# Swapping side chains in an antibody modelled against a colicin E3/pyocin S6 family cytotoxin

The target, a bacterial cytotoxin of the colicin E3/pyocin S6 family: MAAVSVAAASGMVKDSSLSKMNGRDVYKEKNGYLFALDTQHGRFEMVNPKNGRHLGEFDFDFNKTKPADKNGSHDLKVR

The starting antibody Fv: VH: EVQLVESGGGLVQPGGSLRLSCAASGYTSDNYIMNWVRQAPGKGLEWMGWIDTDDSTTIYADSVKGRFTFSLDTSKSTAYLQMNSLRAEDTAVYYCAREGYDTHFDYWGQGTLVTVSS VL: DIQMTQSPSSLSASVGDRVTITCKASQNIIIVLAWYQQKPGKAPKALIYSADDLESGVPYRFSGSGSGTDFTLTISSLQPEDFATYYCQQHYTKPWTFGQGTKVEIK

The predicted pose of the binder on its target:
């Protein structure tokens, strides 16, 4: 299933401003948590909207597949 | 080292009022959300609401809405909880707890006891 | 409101035991769950945030797991200082809600 279809089916909305800021597709779910798309590996990186820190990696069925990466390499700019 | 110290607890009669203070130290320029949490004797934790130190916006749990008011004195790095129309079921230890940007409560005060009794 | 249900409500264990506490959310909270430890007469202390991230200064014998609605706190080898009440808390949807607590007692 394509990542755009999974995001839409899960009620997430692409955030154009954050996507441009980070150079990748960023989706926002109903409570504001962010999911950055990795199309090459077919996964989402969940990110805290308040501080931009990585919270974990998820597959397209929204199962957590890896813990948070604390070295900052998966963090997002959020302002 | 962030530290939070609650004060102002004590014995008060039903229908009475009391103001609690939560003094913060260790960081004076960080924006955070100050949460108030209470614990009745022998019971679990109850979230009562929060105040955002950036813009003073507040959210109240239904159990205290209309009776309790959160406020700030940023010059003293102090949050306040004004409690009015107190009832016996408000008897609890009252905590302030800082919500960091990770949104869990990373620092808690030691609590102050409020006893509402005739 | 999201209800958080902990199991068990209490348990007795010996030093060195592996202890497992579960927390079930009434709705999907993804991983936006924290665990706190509270000793008698003391304030709660954060142990774990984001379901499985260990708070700074917390011993590695504490770990968390889970996502969605089912979460677990594990103490791999119980120590004398770990006798306390443990609470889970969701901070995904307001109002923030806590589990009812799990008291861990020495056998």
């Amino acid at each position: 299933m394509a990542a755009v279809s999974v995001a839409a089916a899960s009620g997430m909305v692409k955030d154009s401003s954050l996507s441009k800021m980070n150079g990748r597709d960023v989706y926002k779910e109903k409570n504001g948590y962010l999911f950055a798309l990795d199309t090459q590996h077919g996964r989402f990186e969940m990110v805290n909207p308040k501080n931009g820190r990585h919270l974990g990696e998820f597959d397209f069925d929204f199962n957590k597949t890896k813990p948070a990466d604390k070295n900052g390499s998966h963090d997002l700019k959020v302002r | 080292e962030v530290q939070l110290v609650e004060s102002g607890g004590g014995l008060v009669q039903p229908g009475g009022s009391l103001r609690l203070s939560c003094a913060a130290s260790g960081y004076t320029s960080d924006n955070y959300i100050m949460n108030w949490v209470r614990q009745a004797p022998g019971k679990g934790l109850e979230w009562m609401g929060w105040i955002d130190t950036d813009d003073s916006t507040t959210i109240y749990a239904d159990s205290v809405k209309g009776r309790f008011t959160f406020s700030l004195d940023t010059s003293k790095s102090t949050a306040y909880l004004q409690m009015n129309s107190l009832r016996a079921e408000d008897t609890a230890v009252y905590y302030c707890a800082r919500e960091g940007y990770d949104t869990h409560f990373d620092y808690w005060g030691q609590g102050t006891l409020v006893t509402v009794s005739s | 409101d999201i209800q958080m249900t902990q199991s068990p409500s209490s348990l007795s264990a010996s030093v060195g035991d592996r202890v497992t506490i579960t927390c079930k959310a009434s709705q999907n909270i993804i991983i936006v769950l924290a665990w706190y430890q509270q000793k008698p007469g003391k304030a709660p202390k954060a142990l774990i945030y984001s379901a499985d991230d260990l708070e700074s200064g917390v011993p590695y014998r504490f770990s968390g797991s889970g996502s969605g609605t089912d979460f677990t706190l594990t103490i791999s080898s119980l120590q004398p200082e770990d006798f306390a009440t443990y609470y889970c808390q969701q901070h995904y949807t307001k109002p923030w809600t806590f589990g009812q607590g799990t008291k861990v007692e020495i056998k």

The site combined the target's strand residues E29, Y33, F35, M46, L55 and F58 with loop residues K30, N31, N48, K50, N51, K64 and K70, offering both hydrophobic surface and positive charge. With each antibody chain numbered sequentially, light-chain residues 30 to 32 covered the hydrophobic part, D52 and D53 paired with lysines, and Y92 and T93 met the target's N31. Heavy-chain Y101 and D102 reached the target loop from N48 to N51.

All structures here were predicted, and each reported effect rests on a computed rating of the interface, not on a measurement. Every step modified the current lead, the best design up to that point.

## Step 1: heavy-chain E99->R / light-chain L54->D

Heavy-chain E99, in CDR-H3, grazed the target's K50, and light-chain L54, in CDR-L2, grazed K70. The pair of swaps scored below the starting design. R99 stayed near K50, plausibly an unfavorable meeting of like charges, while D54 made no steady contact. Light-chain D53 also lost its salt bridge to the target's K70, which instead hydrogen-bonded to light-chain Y49.

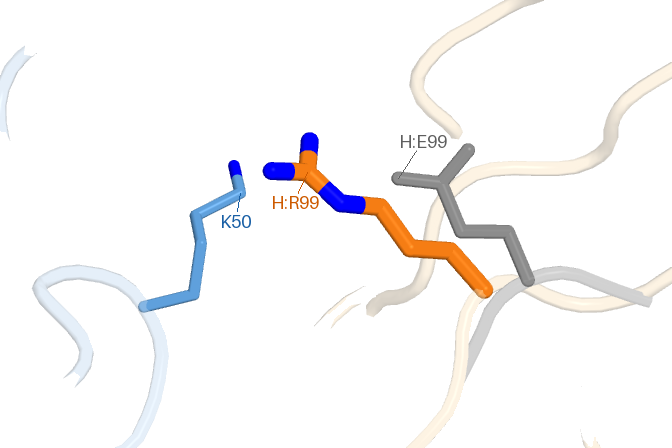
Heavy-chain E99->R beside target K50, with the old side chain gray, the new one orange and target residues blue. Each close-up shows one of several predicted models, with close polar atoms joined by dashes; only those that persist from model to model count as bonds in the text.

## Step 2: heavy-chain Y101->D / light-chain I31->F

Heavy-chain Y101 lay against the target's N51 and hydrogen-bonded through its backbone to N48. Light-chain I31, in CDR-L1, rested on the target's M46, L55 and F58.

This design came out behind in the prediction. The antibody shifted, and D101 gained a salt bridge to the target's R53, but F31 left L55 for K64. Light-chain I30 lost the target's F58, and V32 lost Y33. Disturbed hydrophobic packing may have outweighed the new charge pairs, though neither swap could be blamed alone.

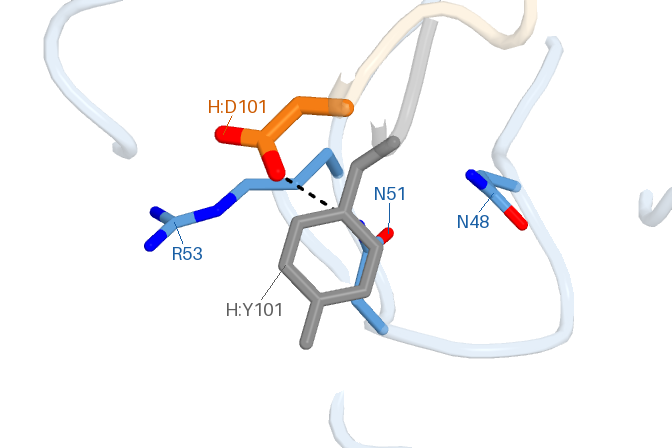
Heavy-chain Y101->D with target N48, N51 and R53, the old binder laid onto the new pose.

## Step 3: light-chain Y92->N / T93->L

In CDR-L3, Y92 hydrogen-bonded to the target's E29 and N31 and lay against Y33, while T93 also bonded to N31. Replacing both was expected to hurt badly, and the model could no longer place the antibody with confidence. Asparagine lacks tyrosine's ring and reach, and leucine has no hydroxyl, so this polar anchor was probably lost.

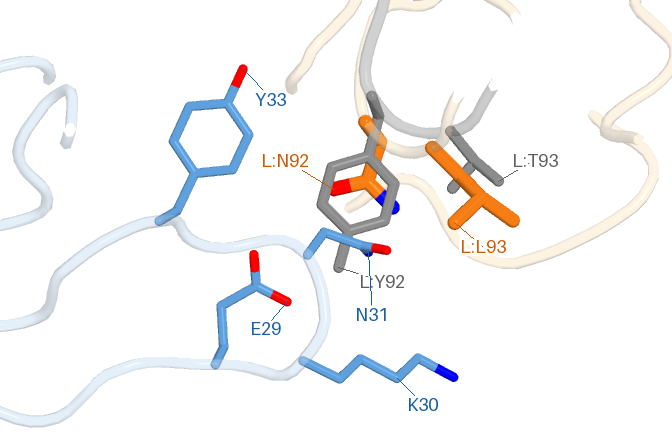
Light-chain Y92->N / T93->L with target E29, K30, N31 and Y33.

## Step 4: light-chain V32->I / S50->I

V32, in CDR-L1, sat against the target's Y33, and S50, in CDR-L2, only brushed L55. The double swap scored above the starting design and became the current lead. I32 kept Y33 and also reached M46, I50 settled against L55, and light-chain Y49 gained a hydrogen bond to the target's K70. Fuller coverage of the hydrophobic strands was a likely reason, although the share of each swap was unknown.

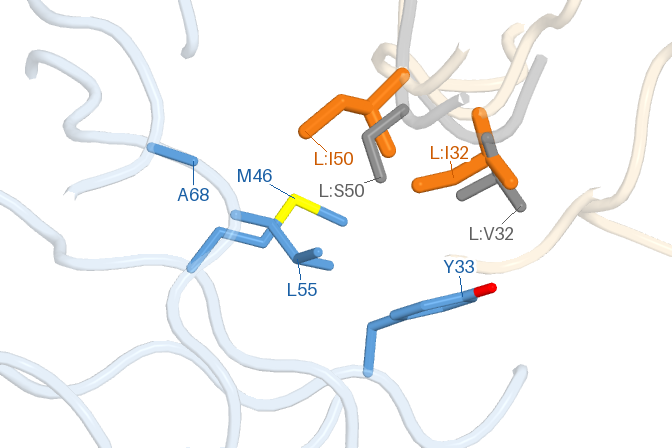
Light-chain V32->I / S50->I with target Y33, M46, L55 and A68.

## Step 5: light-chain I31->V / D52->Y / Y92->H

I31 now touched the target's M46, L55, F58 and K64, D52 formed a salt bridge with K64, and Y92 held E29, N31 and Y33. Together the swaps came out behind the current lead in the prediction.

In a shifted pose, V31 kept only M46 and H92 made glancing contacts. Y52 found the target's F58, F62, N63 and K64, but heavy-chain E99 and Y101 lost their polar bonds to the N48 to N51 loop. The new aromatic contacts apparently could not repay these losses.

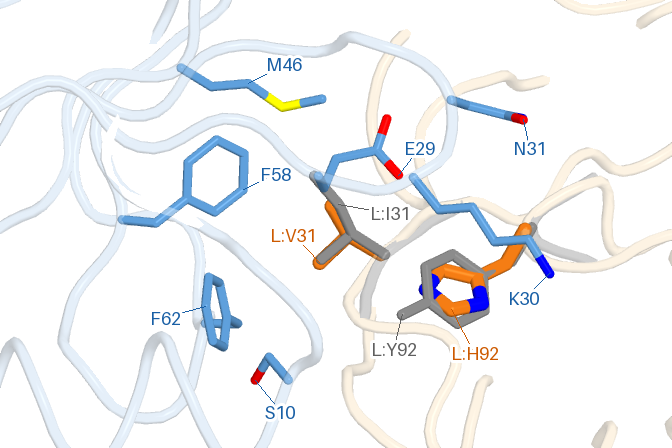
Light-chain Y92->H / I31->V with target E29, N31, M46 and F58, the old binder laid onto the new pose.

## Step 6: heavy-chain Y101->D

This swap returned alone, at a position whose backbone now bonded to the target's N48 and N51. It was expected to help and was carried forward. D101 kept the backbone bond to N48 and lay against K50 and N51. An acid probably suited this lysine-bearing loop, even without a salt bridge of its own. The result pointed to light-chain I31->F as the likelier burden in step 2, although the background had also changed.

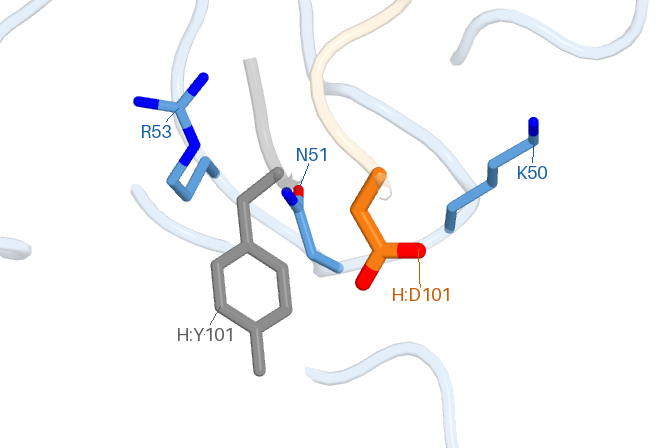
Heavy-chain Y101->D with target K50, N51 and R53.

## Step 7: heavy-chain D54->Y / light-chain D53->E / T93->S

Heavy-chain D54, in CDR-H2, had no steady partner. Light-chain D53 paired with the target's K70, and T93 bonded to N31. The design scored level with the current lead, which was retained. Y54 found no partner either, E53 preserved the salt bridge, and S93 merely skimmed N31. The lysine seemed to accept an acid of either length.

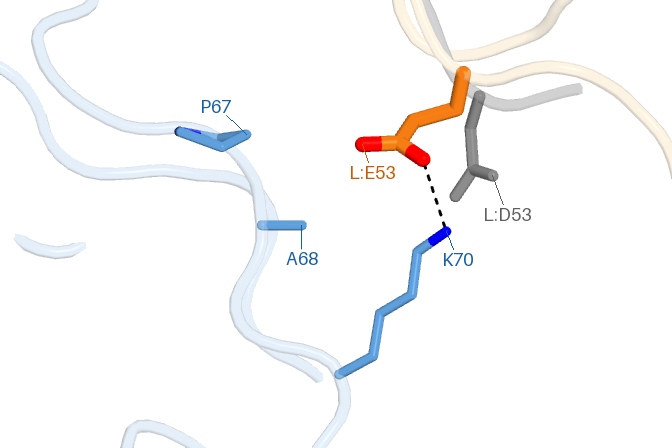
Light-chain D53->E with target P67, A68 and K70.

## Step 8: heavy-chain T103->V

T103, in CDR-H3, made faint contact with the target's Y33 and N48. Valine, with a methyl in place of the hydroxyl, scored below the current lead. It brushed the same residues, and light-chain I31 gained contact with the target's K64, so the contacts did not explain the drop. The hydroxyl may have supported the loop's shape.

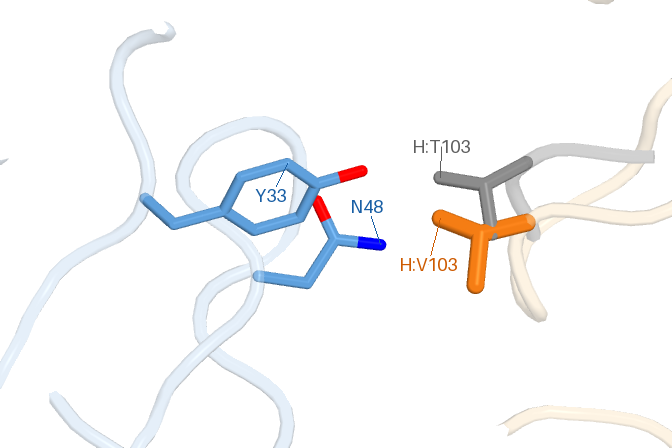
Heavy-chain T103->V with target Y33 and N48.

## Step 9: heavy-chain S29->F

S29, in CDR-H1, made no lasting contact with the target. The swap to phenylalanine was expected to hurt. F29 made none either, so any cause was presumably indirect, perhaps a bulky ring disturbing nearby loops.

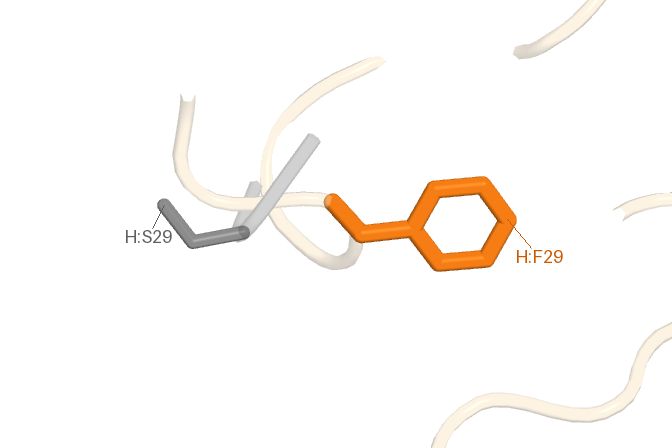
Heavy-chain S29->F, with no target residue close enough to be drawn.

## Step 10: heavy-chain D102->V

In the current lead, D102 of CDR-H3 formed a salt bridge with the target's R53. With valine there, the design came out far behind in the prediction. V102 lay against the target's L55, the pose moved, and light-chain D53 lost its bridge to K70. The acid had probably helped orient the antibody in a way that one hydrophobic contact could not.

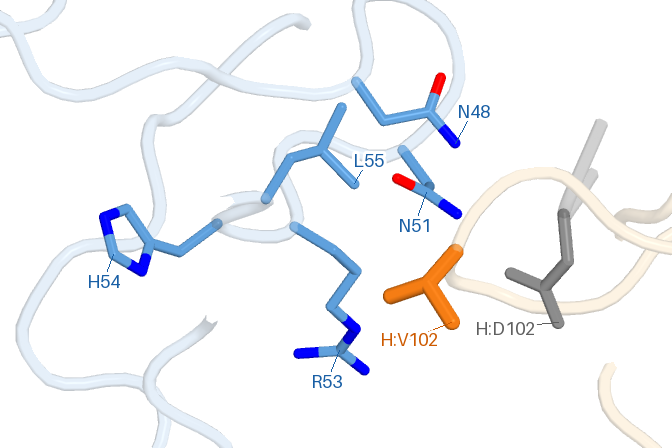
Heavy-chain D102->V with target N48, N51, R53 and L55.

## Step 11: heavy-chain D54->Y / light-chain I50->D / H91->S

Heavy-chain D54 still had no steady partner. Light-chain I50 rested on the target's L55, and H91, in CDR-L3, grazed Y33. The trio scored above the current lead and replaced it.

Y54 stayed clear of the target, D50 only brushed L55, and S91 grazed Y33, so no new contact explained the gain. An acid at light-chain 50 may have complemented the target's lysines, but no swap was isolated. Hydrophobic packing from that position was evidently dispensable.

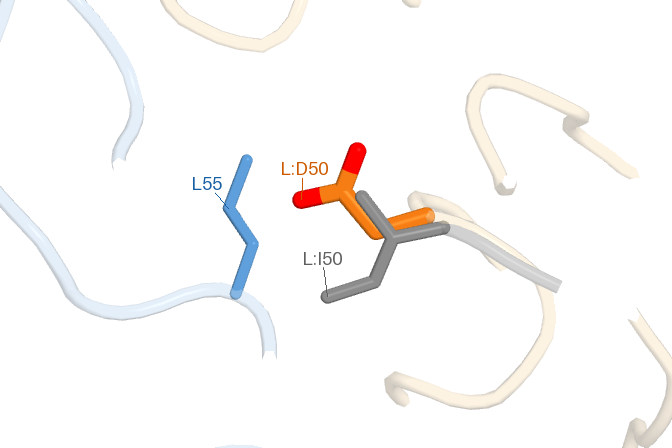
Light-chain I50->D beside target L55.

## Step 12: light-chain I32->W

I32 sat against the target's Y33. Tryptophan scored far below the current lead and left no reliable pose. Since valine and isoleucine had both been accommodated, the large indole probably did not fit between the antibody and the target's strands.

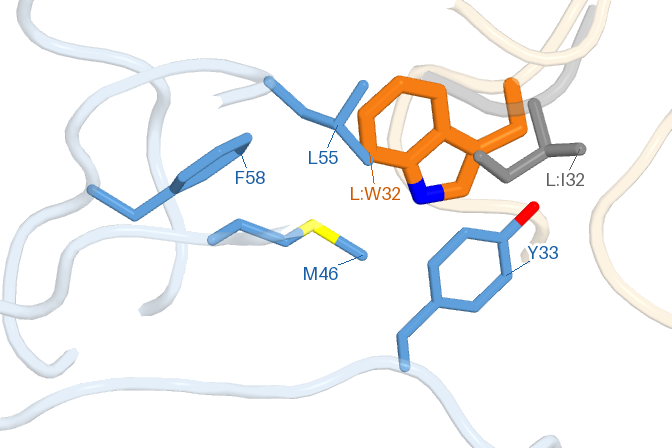
Light-chain I32->W with target Y33, M46, L55 and F58.

## Step 13: heavy-chain T103->V / light-chain K94->N / W96->Y

Heavy-chain T103 lightly touched the target's Y33 and K50, while light-chain K94 and W96, in CDR-L3, had no steady target contacts. The combination was expected to hurt severely. This was despite V103 meeting the target's N48 and L55 and Y96 hydrogen-bonding to K50, with N94 still unengaged. T103->V had already cost something alone, and losing W96, at a position that commonly supports the pairing of the two chains, may have added to it.

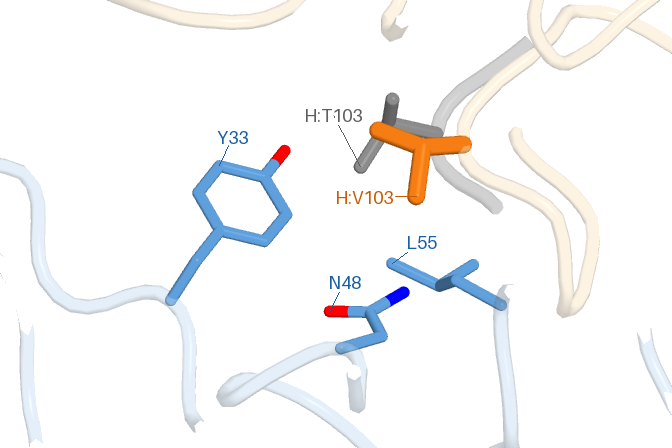
Heavy-chain T103->V with target Y33, N48 and L55, the old binder laid onto the new pose.

## Step 14: light-chain I31->N / D53->I

I31 covered the target's L55 and F58, and D53 paired with K70. The design came out far behind in the prediction, with no trustworthy placement. A polar amide had replaced a hydrophobic contact and a hydrocarbon had replaced a salt-bridging acid, so either mismatch could have been responsible.

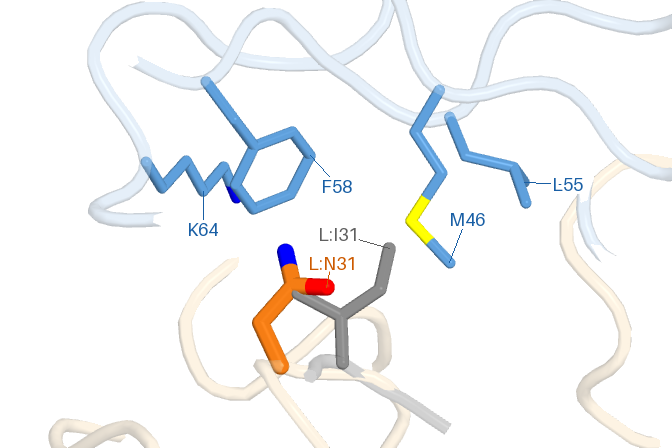
Light-chain I31->N with target M46, L55, F58 and K64.

## Step 15: light-chain D52->L / Y92->G

D52 bridged to the target's K64, and Y92 engaged E29, N31 and Y33. These swaps scored far below the current lead, and the model settled on no convincing complex. Leucine could not pair with lysine, and glycine offered neither ring nor hydroxyl. Every design lacking Y92 had fallen behind, though always with other swaps present.

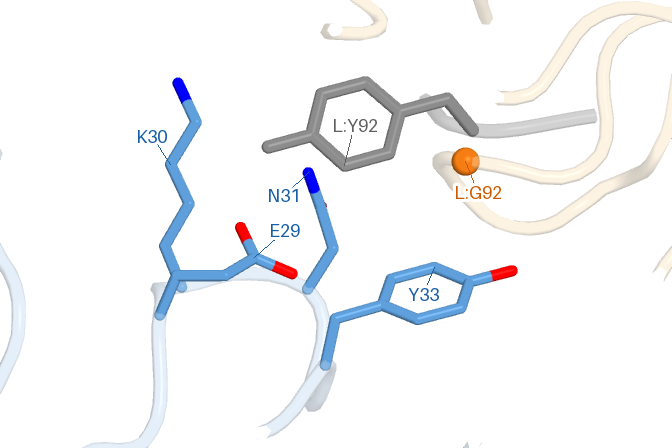
Light-chain Y92->G with target E29, K30, N31 and Y33.

## Step 16: light-chain T93->S

T93 hydrogen-bonded to the target's N31. Serine was expected to make little difference and was not adopted. As in step 7, the bond faded to a light touch, suggesting that it mattered little and that Y92->N was the likelier culprit in step 3, though leucine was never tried alone.

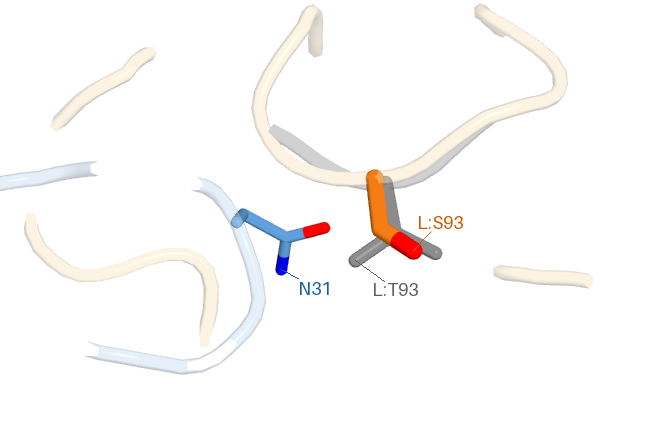
Light-chain T93->S beside target N31.

## Step 17: heavy-chain I33->F / light-chain I30->Y

Heavy-chain I33, in CDR-H1, skimmed the target's K50, and light-chain I30, in CDR-L1, lay on M46 and F58. The pair came out even in the prediction, leaving the current lead in place. F33 still only skimmed K50, whereas Y30 added the target's F35 and F62 to its partners. There seemed to be room for a ring, but the wider contact brought no net gain.

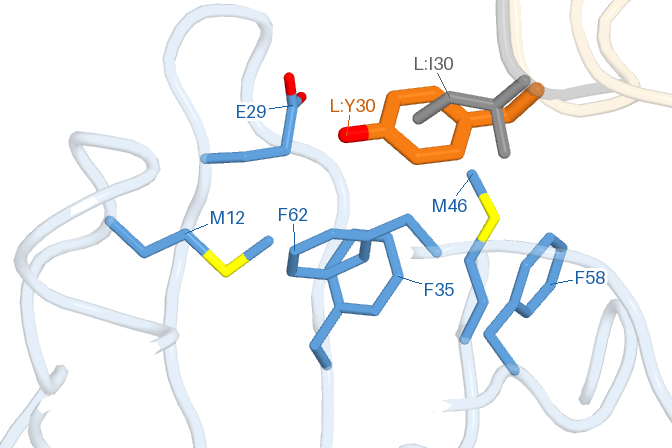
Light-chain I30->Y with target F35, M46, F58 and F62.

## Step 18: heavy-chain T103->V / light-chain D50->S / W96->Y

Heavy-chain T103 grazed the target's Y33 and K50, light-chain D50 brushed L55, and W96 had no steady partner. The design scored below the current lead.

The pose shifted, giving S50 a backbone hydrogen bond with the target's K64, while V103 remained marginal and Y96 unengaged. Heavy-chain Y54 and D101 picked up new contacts, but D101 left the target's K50, light-chain I31 left L55, and D53 lost K70. With T103->V again present, the drop could not be assigned to the lost acid.

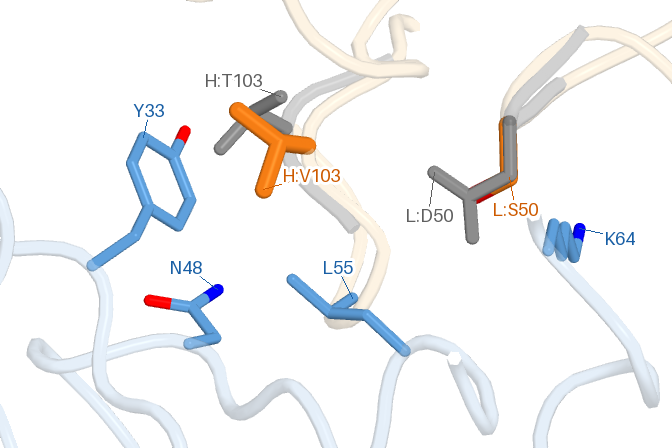
Heavy-chain T103->V / light-chain D50->S with target Y33, N48, L55 and K64, the old binder laid onto the new pose.

## The resulting design and what the target wants

The best design overall came from step 11: VH: EVQLVESGGGLVQPGGSLRLSCAASGYTSDNYIMNWVRQAPGKGLEWMGWIDTYDSTTIYADSVKGRFTFSLDTSKSTAYLQMNSLRAEDTAVYYCAREGDDTHFDYWGQGTLVTVSS VL: DIQMTQSPSSLSASVGDRVTITCKASQNIIIILAWYQQKPGKAPKALIYDADDLESGVPYRFSGSGSGTDFTLTISSLQPEDFATYYCQQSYTKPWTFGQGTKVEIK

It carried heavy-chain D54->Y / Y101->D and light-chain V32->I / S50->D / H91->S. It scored far above the start, although its predicted interface was only moderately confident.

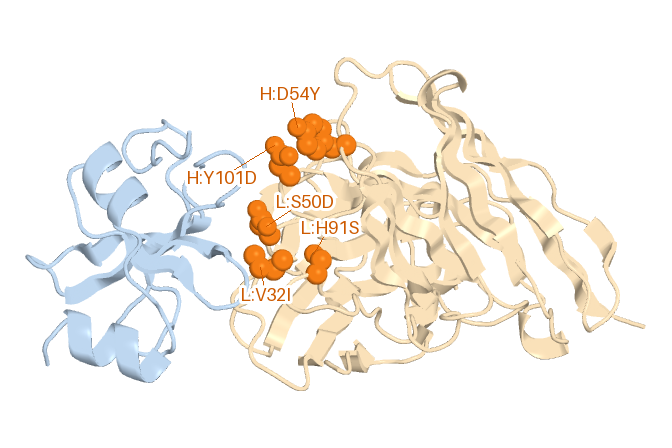
The whole final complex, with the target pale blue, the binder pale orange and side chains that differ from the start as orange spheres.

The predictions favored a hydrophobic center flanked by acids. Light-chain I30, I31 and I32 covered the target's M46, F58, L55 and Y33, with medium-sized aliphatic side chains suiting positions 31 and 32 and a tyrosine tolerated at 30. Light-chain Y92 supplied both ring and hydroxyl for the target's E29, N31 and Y33, while position 93 accepted threonine or serine.

Around that center, the favored designs paired light-chain D52 with the target's K64, an acid at light-chain 53 with K70, and heavy-chain E99 and D101 with the K50 loop. Heavy-chain D102 and T103 were worth keeping, although neither was among the final model's main contacts.

The predictions argued against tryptophan at light-chain 32, valine at heavy-chain 102 or 103, phenylalanine at heavy-chain 29 and, less directly, replacing light-chain I31 or Y92 or removing acids that faced lysines. Extra contacts alone were a poor guide, especially when they came with a shifted pose.